# Nanobody mutations against an Alteromonadales glycosyl transferase

The target was a glycosyl transferase from Alteromonadales.

Target sequence: MTPVYLINLDRSTDRLAKSKAQLEAHQLHYERIAAVCGQSLCEDVYLKHYCPDLNKARYYYDLTPSQIGCFLSHREAWKHIAEGNADYGIILEDDFLVIGNIQRALASIDTLTIDWDLIKLSAYANRERPIAHSFELNDEFNLVVHKKPMSGGAATAISKRGAQKLYASTAKFGRPCDTEIQHFWEHGISVLSLMPYPFSQDTTCASTITCGKKSKTNRRPLSRIKQQFYQYLRNKNEVSKQLRTLTLQLGTR

Starting nanobody, numbered sequentially along the chain: QVQLQESGGGLVQAGGSLRLSCAASGTIFSRAAMGWYRQAPGKEREFVATISRYGYTNYADSVKGRFTISRDNAKNTVYLQMNSLKPEDTAVYYCAVLGLSKDSPRYWGQGTQVTVSS

Folding the sequences together gives this model.
């Protein structure tokens, strides 16, 4: 049985109840991970992993305590998957919505015989990225490589190998979690999407767990331009490399 | 194209063991996942075991603990060690090169007969 991990703050009891109701309605068992509240975190844990020097070097806004807490919560979920016995796990944030056939989505992932690290099961709808390539998986789902990975972390599938890589490579971090995943080459992972997405993000909830952009203090606009250009150049090459690797595994095209 | 040749099939008594081998031509073997499938008379072909190019394995529930898939990338060969054989394991066994999904193998071998007598 594929493990499902739900990231949820202890104080967010309404979100937990909504999440539980959706998972039960779709016959999914889950394990709750108590989300890290960055604002109440012990300083030595807080500074163990977040690195302000990396933030200055690799991003263009200071991270909020909420963004740091979100990242640490995902790292805890990756640790569970990396150290567990299953081939992969599902990570959900407590603001997910079910919009597709989850059971068919999981069954489809279970059939994969390629090497994969991370499969996005949701994305923010506000910025669609062009598709670089689409691989037909079955009559309902495709595996998709975008020209730039889609944003959002409400629902992801992470292989055991992918979790091991992410947990190790993010021992120090300076970007929001979903932004780090967009820099997949730095973590040695592949990033795919299962489309159409079976999950979305609930936009009616107050955001108390988020890896996305929240309050953007101490903006660095020249750093933003520099970082976006770096990402554009590296991403173009690294997506091409990912596609070549997949094509060699498939022995076609 | 890719050619797959199975060997090691035959007649064996219940409780016995067999080791199947599948030799692959071409260079795709070391980059692809490989699988074993079987087809009993009057039944659909079914998944038995898969092995990724890195050696991660997956097994059908009916064979877990009794069958072991392995691969030798230097020899372009995949193996299926079958222990504690039962009459219901009687089938033609096929080696396959896998692509995206275990439900859509790309290339098939010719098959080798395994017969388990009671």
């Amino acid at each position: 049985m594929t493990p499902v991990y739900l990231i949820n703050l202890d104080r967010s009891t309404d979100r937990l109840a909504k999440s539980k109701a959706q998972l039960e309605a779709h016959q999914l068992h889950y394990e709750r991970i108590a989300a890290v509240c960055g604002q109440s975190l012990c300083e030595d844990v807080y500074l163990k992993h977040y690195c302000p020097d990396l933030n200055k070097a690799r991003y263009y806004y200071d991270l909020t305590p909420s963004q740091i807490g979100c990242f640490l919560s995902h790292r805890e979920a990756w640790k569970h998957i990396a150290e567990g016995n299953a081939d992969y796990g599902i990570i959900l944030e407590d603001d997910f919505l079910v919009i597709g056939n989850i059971q068919r989505a999981l069954a489809s992932i279970d059939t994969l015989t390629i090497d994969w690290d991370l499969i996005k099961l949701s994305a923010y709808a506000n910025r669609e990225r062009p598709i670089a390539h689409s691989f037909e998986l079955n009559d309902e789902f495709n595996l998709v490589v975008h020209k730039k990975p889609m944003s959002g972390g409400a629902a992801t599938a992470i292989s055991k190998r992918g979790a091991q890589k992410l947990y190790a490579s993010t021992a120090k971090f300076g970007r929001p979690c979903d932004t780090e995943i967009q820099h997949f080459w730095e973590h040695g992972i592949s990033v795919l999407s299962l489309m159409p997405y079976p999950f979305s993000q609930d936009t009616t909830c107050a955001s108390t767990i988020t890896c996305g952009k929240k309050s953007k203090t101490n903006r660095r606009p020249l750093s933003r331009i520099k970082q976006q250009f770096y990402q554009y150049l590296r991403n173009k090459n690294e997506v091409s490399k990912q596609l070549r690797t997949l094509t060699l595994q498939l022995g076609t095209r | 194209q890719v050619q797959l040749q199975e060997s090691g099939g035959g007649l064996v008594q219940a409780g016995g063991s067999l080791r199947l081998s599948c030799a692959a031509s071409g260079t795709i073997f070391s980059r692809a996942a490989m699988g074993w499938y079987r087809q009993a008379p009057g039944k659909e072909r079914e998944f038995v075991a898969t092995i990724s190019r890195y050696g991660y394995t997956n097994y059908a529930d009916s064979v877990k603990g009794r069958f072991t898939i392995s691969r030798d990338n230097a020899k372009n060969t995949v193996y299926l060690q079958m222990n504690s054989l039962k009459p219901e394991d009687t089938a033609v066994y096929y080696c396959a090169v896998l692509g995206l999904s275990k439900d859509s193998p790309r290339y098939w071998g010719q098959g080798t007969q395994v017969t388990v007598s009671s």

Nothing was measured in a laboratory: every structure and every effect came from a computational prediction.

## 1. Asp103Asn

Asp103, in the nanobody's CDR3, rested against target Thr111. The calculation was indifferent to the mutation, and the parent was kept. Asparagine made the same contact, suggesting that the negative charge contributed little here.

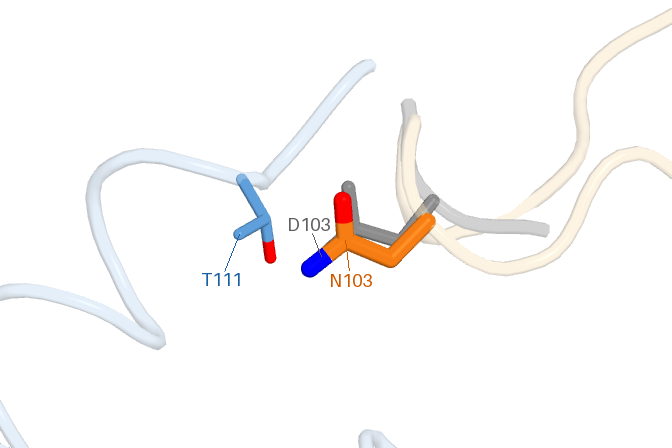
Asp103Asn beside target Thr111, with the old side chain in gray, the new one in orange and target residues in blue. Here and below, any dashes link polar atoms that lie close in one sampled model; the text goes by what most predictions agree on, which may be fewer bonds.

## 2. Ser101Thr/Lys102Arg

In CDR3, Ser101 hydrogen-bonded to target Thr111 and, through a backbone interaction, to Thr113, while Lys102 paired backbone to backbone with Thr111. The predicted effect was neutral, so the parent stayed. Thr101 lost the hydrogen bond to Thr111, whereas Arg102 added one to the backbone of target Asp110. These changes may have offset each other, or both may have been minor.

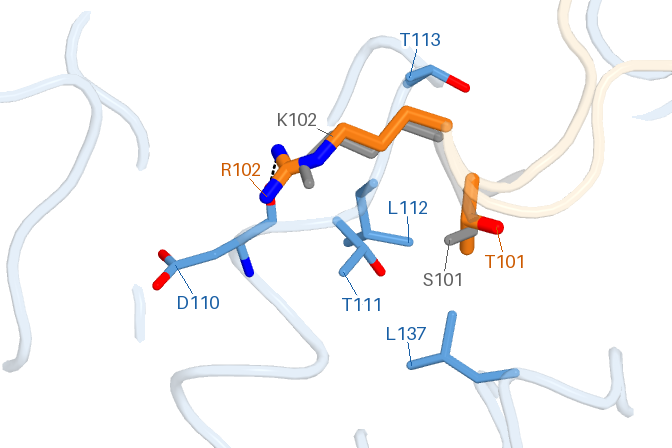
Ser101Thr/Lys102Arg near target Asp110, Thr111 and Thr113.

## 3. Leu100Asn

CDR3 residue Leu100 sat in a hydrophobic pocket formed by target Leu112, Ile114, Phe135, Leu137 and Leu250, its backbone bonded to that of Thr113. The mutation was strongly disfavored by the calculation and was dropped. No reliable complex emerged. Asparagine is close to leucine in size, so the likely problem was burying a polar amide among nonpolar side chains.

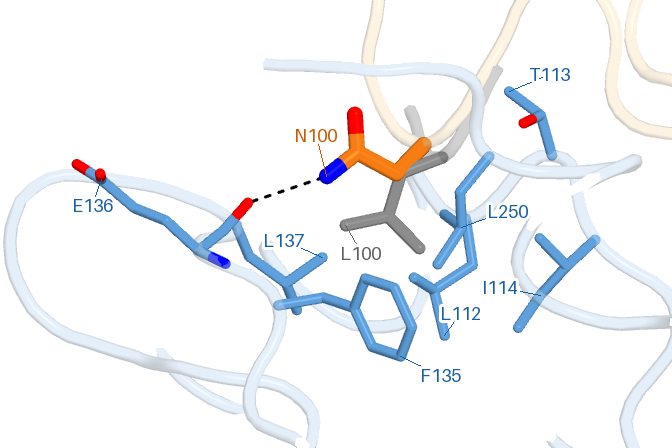
Leu100Asn among target Leu112, Ile114, Phe135, Leu137 and Leu250.

## 4. Ala32Ser/Leu100Trp

Ala32, in CDR1, only grazed target Gln249, while Leu100 occupied the pocket. The pair was predicted to diminish binding sharply and was discarded. The nanobody could not be placed with confidence. Tryptophan may have been too bulky for the pocket, although its effect could not be separated from that of the serine.

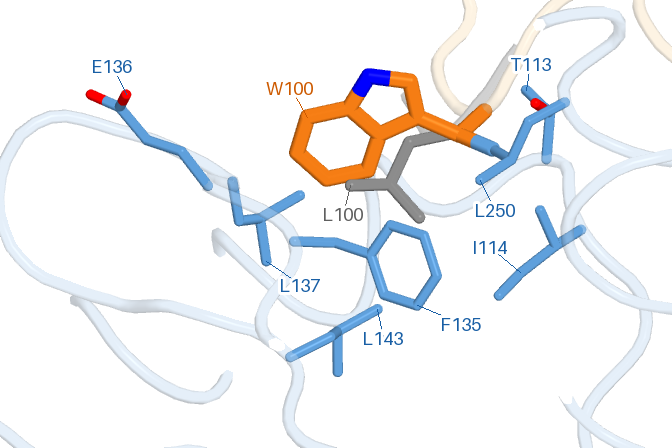
Leu100Trp with target Ile114, Phe135, Leu137, Leu143 and Leu250.

## 5. Tyr56Arg

Tyr56, in CDR2, had no consistent contact with the target. The predicted effect was positive, and this candidate became the parent.

Arg56 formed a salt bridge with target Asp115 and hydrogen bonds to the backbone of Leu112 and Ile114. Its long, cationic side chain probably suited both the carboxylate and the loop's carbonyl oxygens. Nanobody Ser52 and the Tyr54 backbone also gained hydrogen bonds to Asp115, and Thr50 met target Thr113, although Ser101 lost its bond to Thr113.

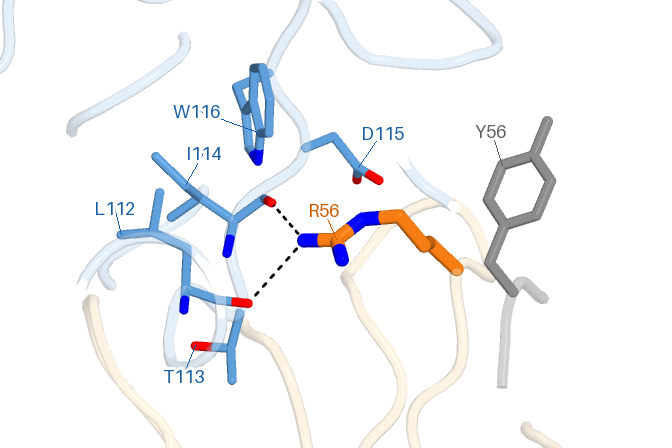
Tyr56Arg beside target Leu112, Ile114 and Asp115.

## 6. Leu100Tyr

In this parent, Leu100 touched target Leu143 as well as the rest of the pocket. The calculation heavily disfavored tyrosine, and leucine was retained.

Tyr100 preserved the backbone pairing with target Thr113, touched Phe135, Leu137 and Leu250, and hydrogen-bonded to the Glu136 backbone. However, it lost Leu112, Ile114 and Leu143. The rigid ring apparently fitted the pocket poorly, and a new hydrogen bond did not make up for the lost packing.

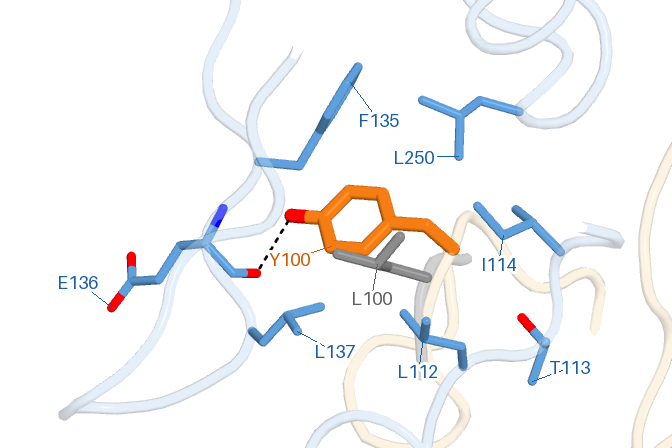
Leu100Tyr with target Leu112, Ile114, Phe135, Glu136 and Leu137.

## 7. Leu98Tyr

Leu98, in CDR3, lay against target Thr113. The predicted effect was strongly negative, and the parent stood. With no dependable complex to inspect, the cause remained uncertain. The larger ring may have crowded Thr113 or displaced the neighboring CDR3 backbone.

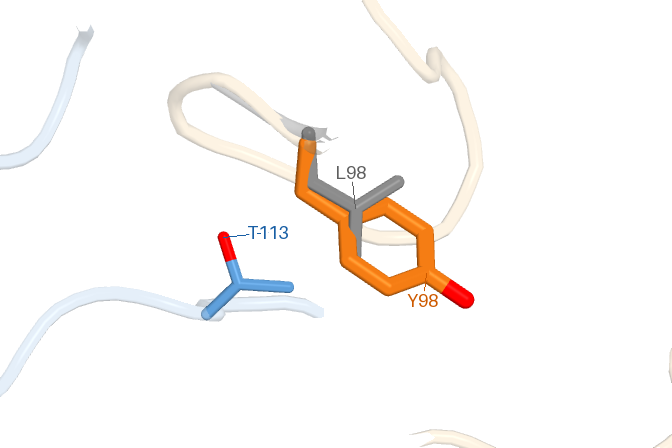
Leu98Tyr next to target Thr113.

## 8. Arg56Ile

Nanobody Arg56 engaged target Asp115 and the backbone of Leu112 and Ile114. Isoleucine was predicted to diminish binding and was not adopted.

Like the original tyrosine, Ile56 found no lasting partner. Nanobody Ser52 also lost its bond to Asp115, and Ala33 and Thr50 lost touch with target Thr113, though Ser101 regained its bond there. This supported the inference that arginine's reach and polar end helped seat CDR2.

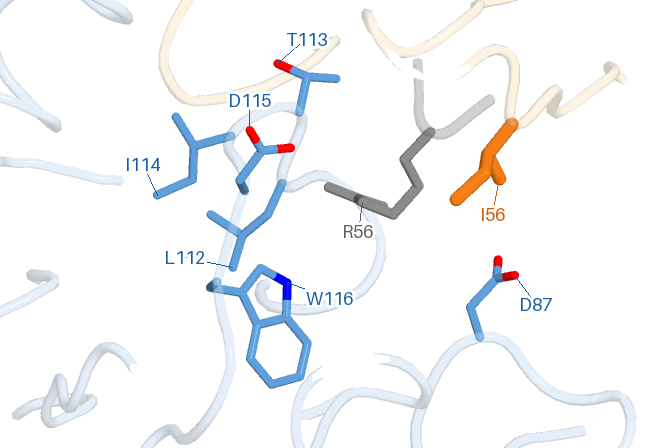
Arg56Ile near target Leu112, Thr113, Ile114 and Asp115.

## 9. Gly99Trp/Leu100Lys

The backbone of nanobody Gly99 hydrogen-bonded to target Thr113, next to the pocket-filling Leu100. This candidate was strongly disfavored by the calculation and was set aside. Its binding geometry was unresolved. Adding bulk at a close backbone approach or putting a charge in a hydrophobic pocket could each explain the result.

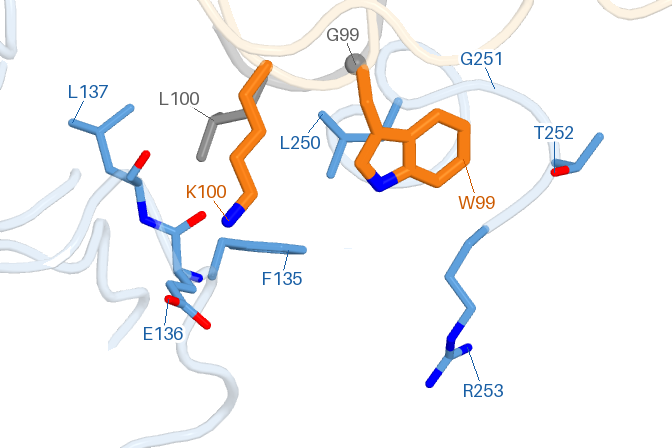
Gly99Trp/Leu100Lys laid onto the parent's pose, near target Phe135, Leu137 and Leu250.

## 10. Ala33Thr

Ala33, in CDR1, touched target Thr113. The predicted effect was negative, so alanine stayed.

Thr33 kept that contact and added a hydrogen bond to the Thr113 backbone. Elsewhere, nanobody Thr50 lost contact with Thr113, Arg53 with target Gln249, and the Tyr54 backbone lost its bond to target Asp115. The branched side chain may have pushed CDR2 out of position.

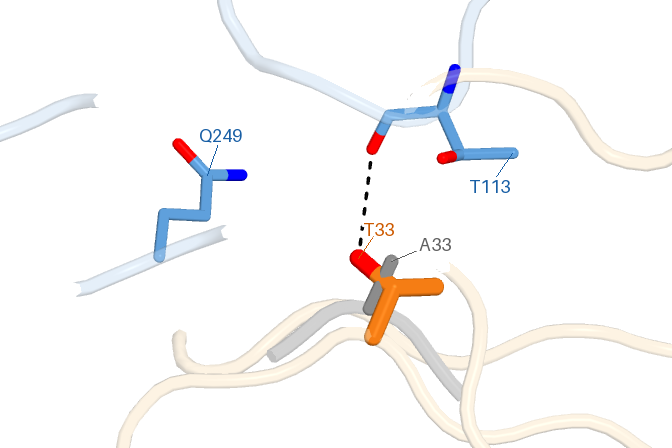
Ala33Thr with target Thr113 and Gln249.

## 11. Ser52Thr

Ser52, in CDR2, hydrogen-bonded to target Asp115. The mutation was predicted to boost binding and was carried into the parent.

Thr52 kept the hydrogen bond and also nestled against target Thr113 and Asp115, while nanobody Ser101 recovered its backbone hydrogen bond to Thr113. The added methyl group probably filled spare room without sacrificing the useful hydroxyl.

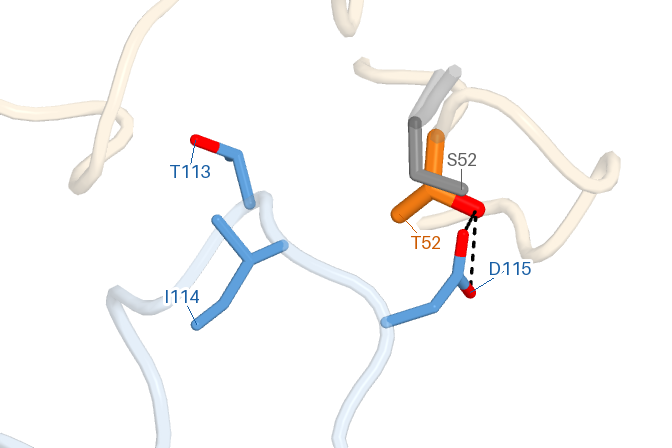
Ser52Thr beside target Thr113, Ile114 and Asp115.

## 12. Tyr54Gly/Lys102Arg

Tyr54, in CDR2, leaned on target Asp115 and bonded to it through its backbone. Lys102 lay against target Thr111, with their backbones paired. The calculation favored this candidate, and both mutations entered the parent.

Gly54 retained the backbone bond, although neither it nor Thr52 now packed against Asp115. Arg102 kept lysine's contacts and again reached the backbone of target Asp110. That bond, or greater freedom in the CDR2 turn, might have helped, but neither mutation was tested alone.

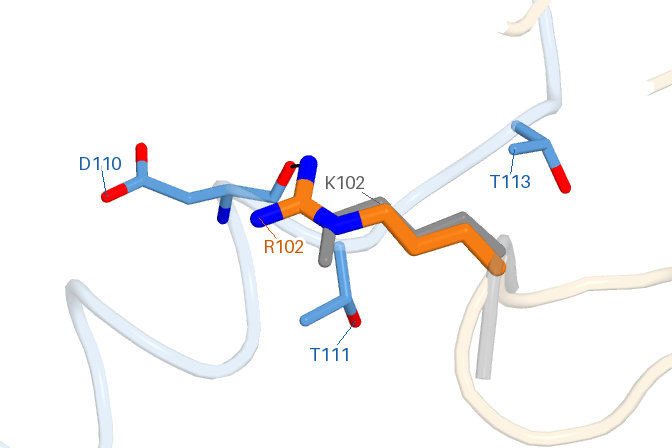
Lys102Arg with target Asp110, Thr111 and Thr113.

## 13. Thr52Glu/Gly99Pro

Nanobody Thr52 touched target Thr113 and hydrogen-bonded to Asp115, while the Gly99 backbone bonded to Thr113. A large loss of binding was predicted, and the parent was unchanged. No trustworthy arrangement was found. Glutamate could have repelled Asp115, and proline, which restricts the backbone and lacks an amide hydrogen, could have disrupted CDR3. Their contributions were inseparable.

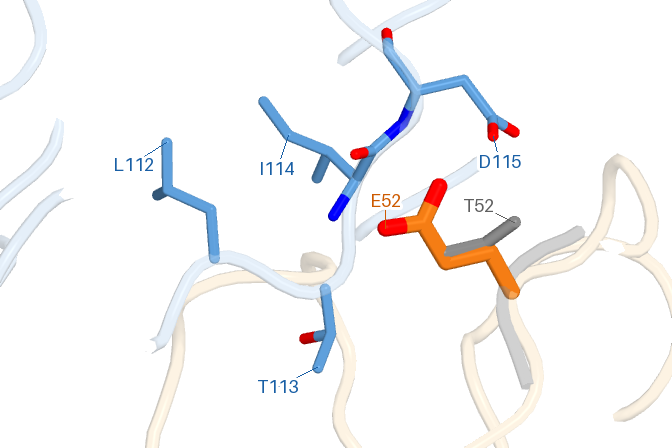
Thr52Glu laid onto the parent's pose, near target Thr113 and Asp115.

## 14. Leu100Met/Arg102Lys

Nanobody Leu100 filled the pocket, and Arg102 contacted target Thr111 and the Asp110 backbone. Predicted binding was essentially unchanged, and the parent was retained.

Met100 reproduced all of leucine's contacts, presumably because a flexible, nonpolar chain could adapt to the pocket. Lys102 lost the Asp110 bond but kept the pairing with Thr111. Unless the mutations compensated for each other, that extra bond mattered little.

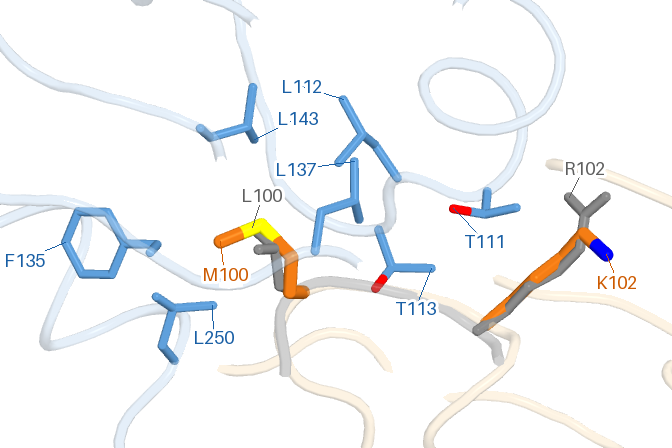
Leu100Met/Arg102Lys with target Thr111, Leu112, Phe135, Leu137, Leu143 and Leu250.

## 15. Leu98Arg/Ser101Ala

In CDR3, Leu98 rested on target Thr113, and Ser101 hydrogen-bonded to Thr111 and, via backbone, to Thr113. The predicted effect was severely negative, and the candidate was rejected. No credible complex was obtained. Arginine may have crowded position 98, as suspected for tyrosine, but removal of the serine hydroxyl could also have contributed.

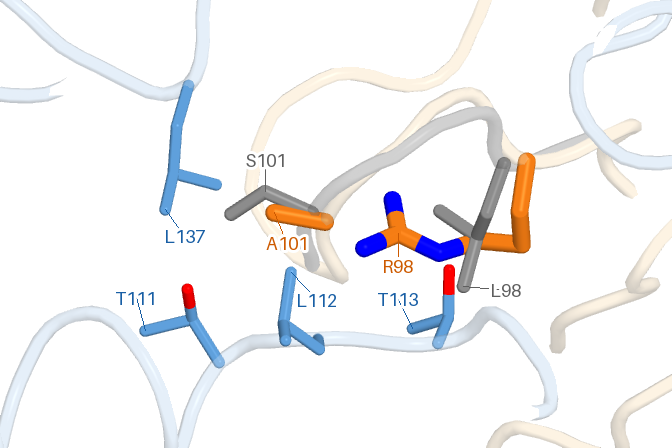
Leu98Arg/Ser101Ala near target Thr111, Leu112 and Thr113.

## What the predictions favor for this target

The best design was candidate 12, carrying Ser52Thr/Tyr54Gly/Tyr56Arg/Lys102Arg. Its interface was modelled with confidence, and its predicted binding was far better than that of the starting nanobody.

Final sequence: QVQLQESGGGLVQAGGSLRLSCAASGTIFSRAAMGWYRQAPGKEREFVATITRGGRTNYADSVKGRFTISRDNAKNTVYLQMNSLKPEDTAVYYCAVLGLSRDSPRYWGQGTQVTVSS

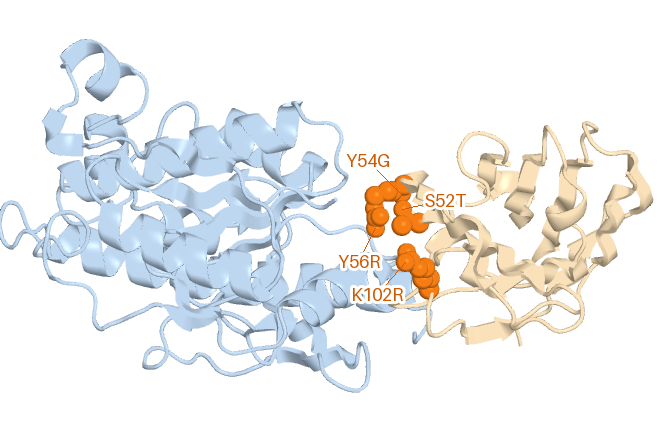
The final complex, with the target in pale blue, the nanobody in pale orange and the mutated side chains as orange spheres.

The predictions favor a binder that follows the target from Asp110 to Asp115 and fills the adjoining hydrophobic pocket. CDR3 positions 99 to 102 supply backbone hydrogen bonds to target Thr111 and Thr113. Position 100 needs a medium-sized, nonpolar side chain: leucine, or apparently methionine. Candidates with polar, charged or aromatic residues there were strongly disfavored.

In CDR2, the predictions favor threonine at 52, bonding to target Asp115, and arginine at 56. In the final model, Arg56 kept only its bond to the target Ile114 backbone, so the salt bridge may be dispensable. Glycine at 54 was favored in combination with Arg102, while positions 102 and 103 seemed tolerant of conservative changes.

Around target Thr113, the calculations favor keeping nanobody Ala33, Leu98 and Gly99, and suggest avoiding extra bulk at those positions or an acidic residue facing Asp115. A new hydrogen bond was no advantage when it came at the expense of the surrounding fit.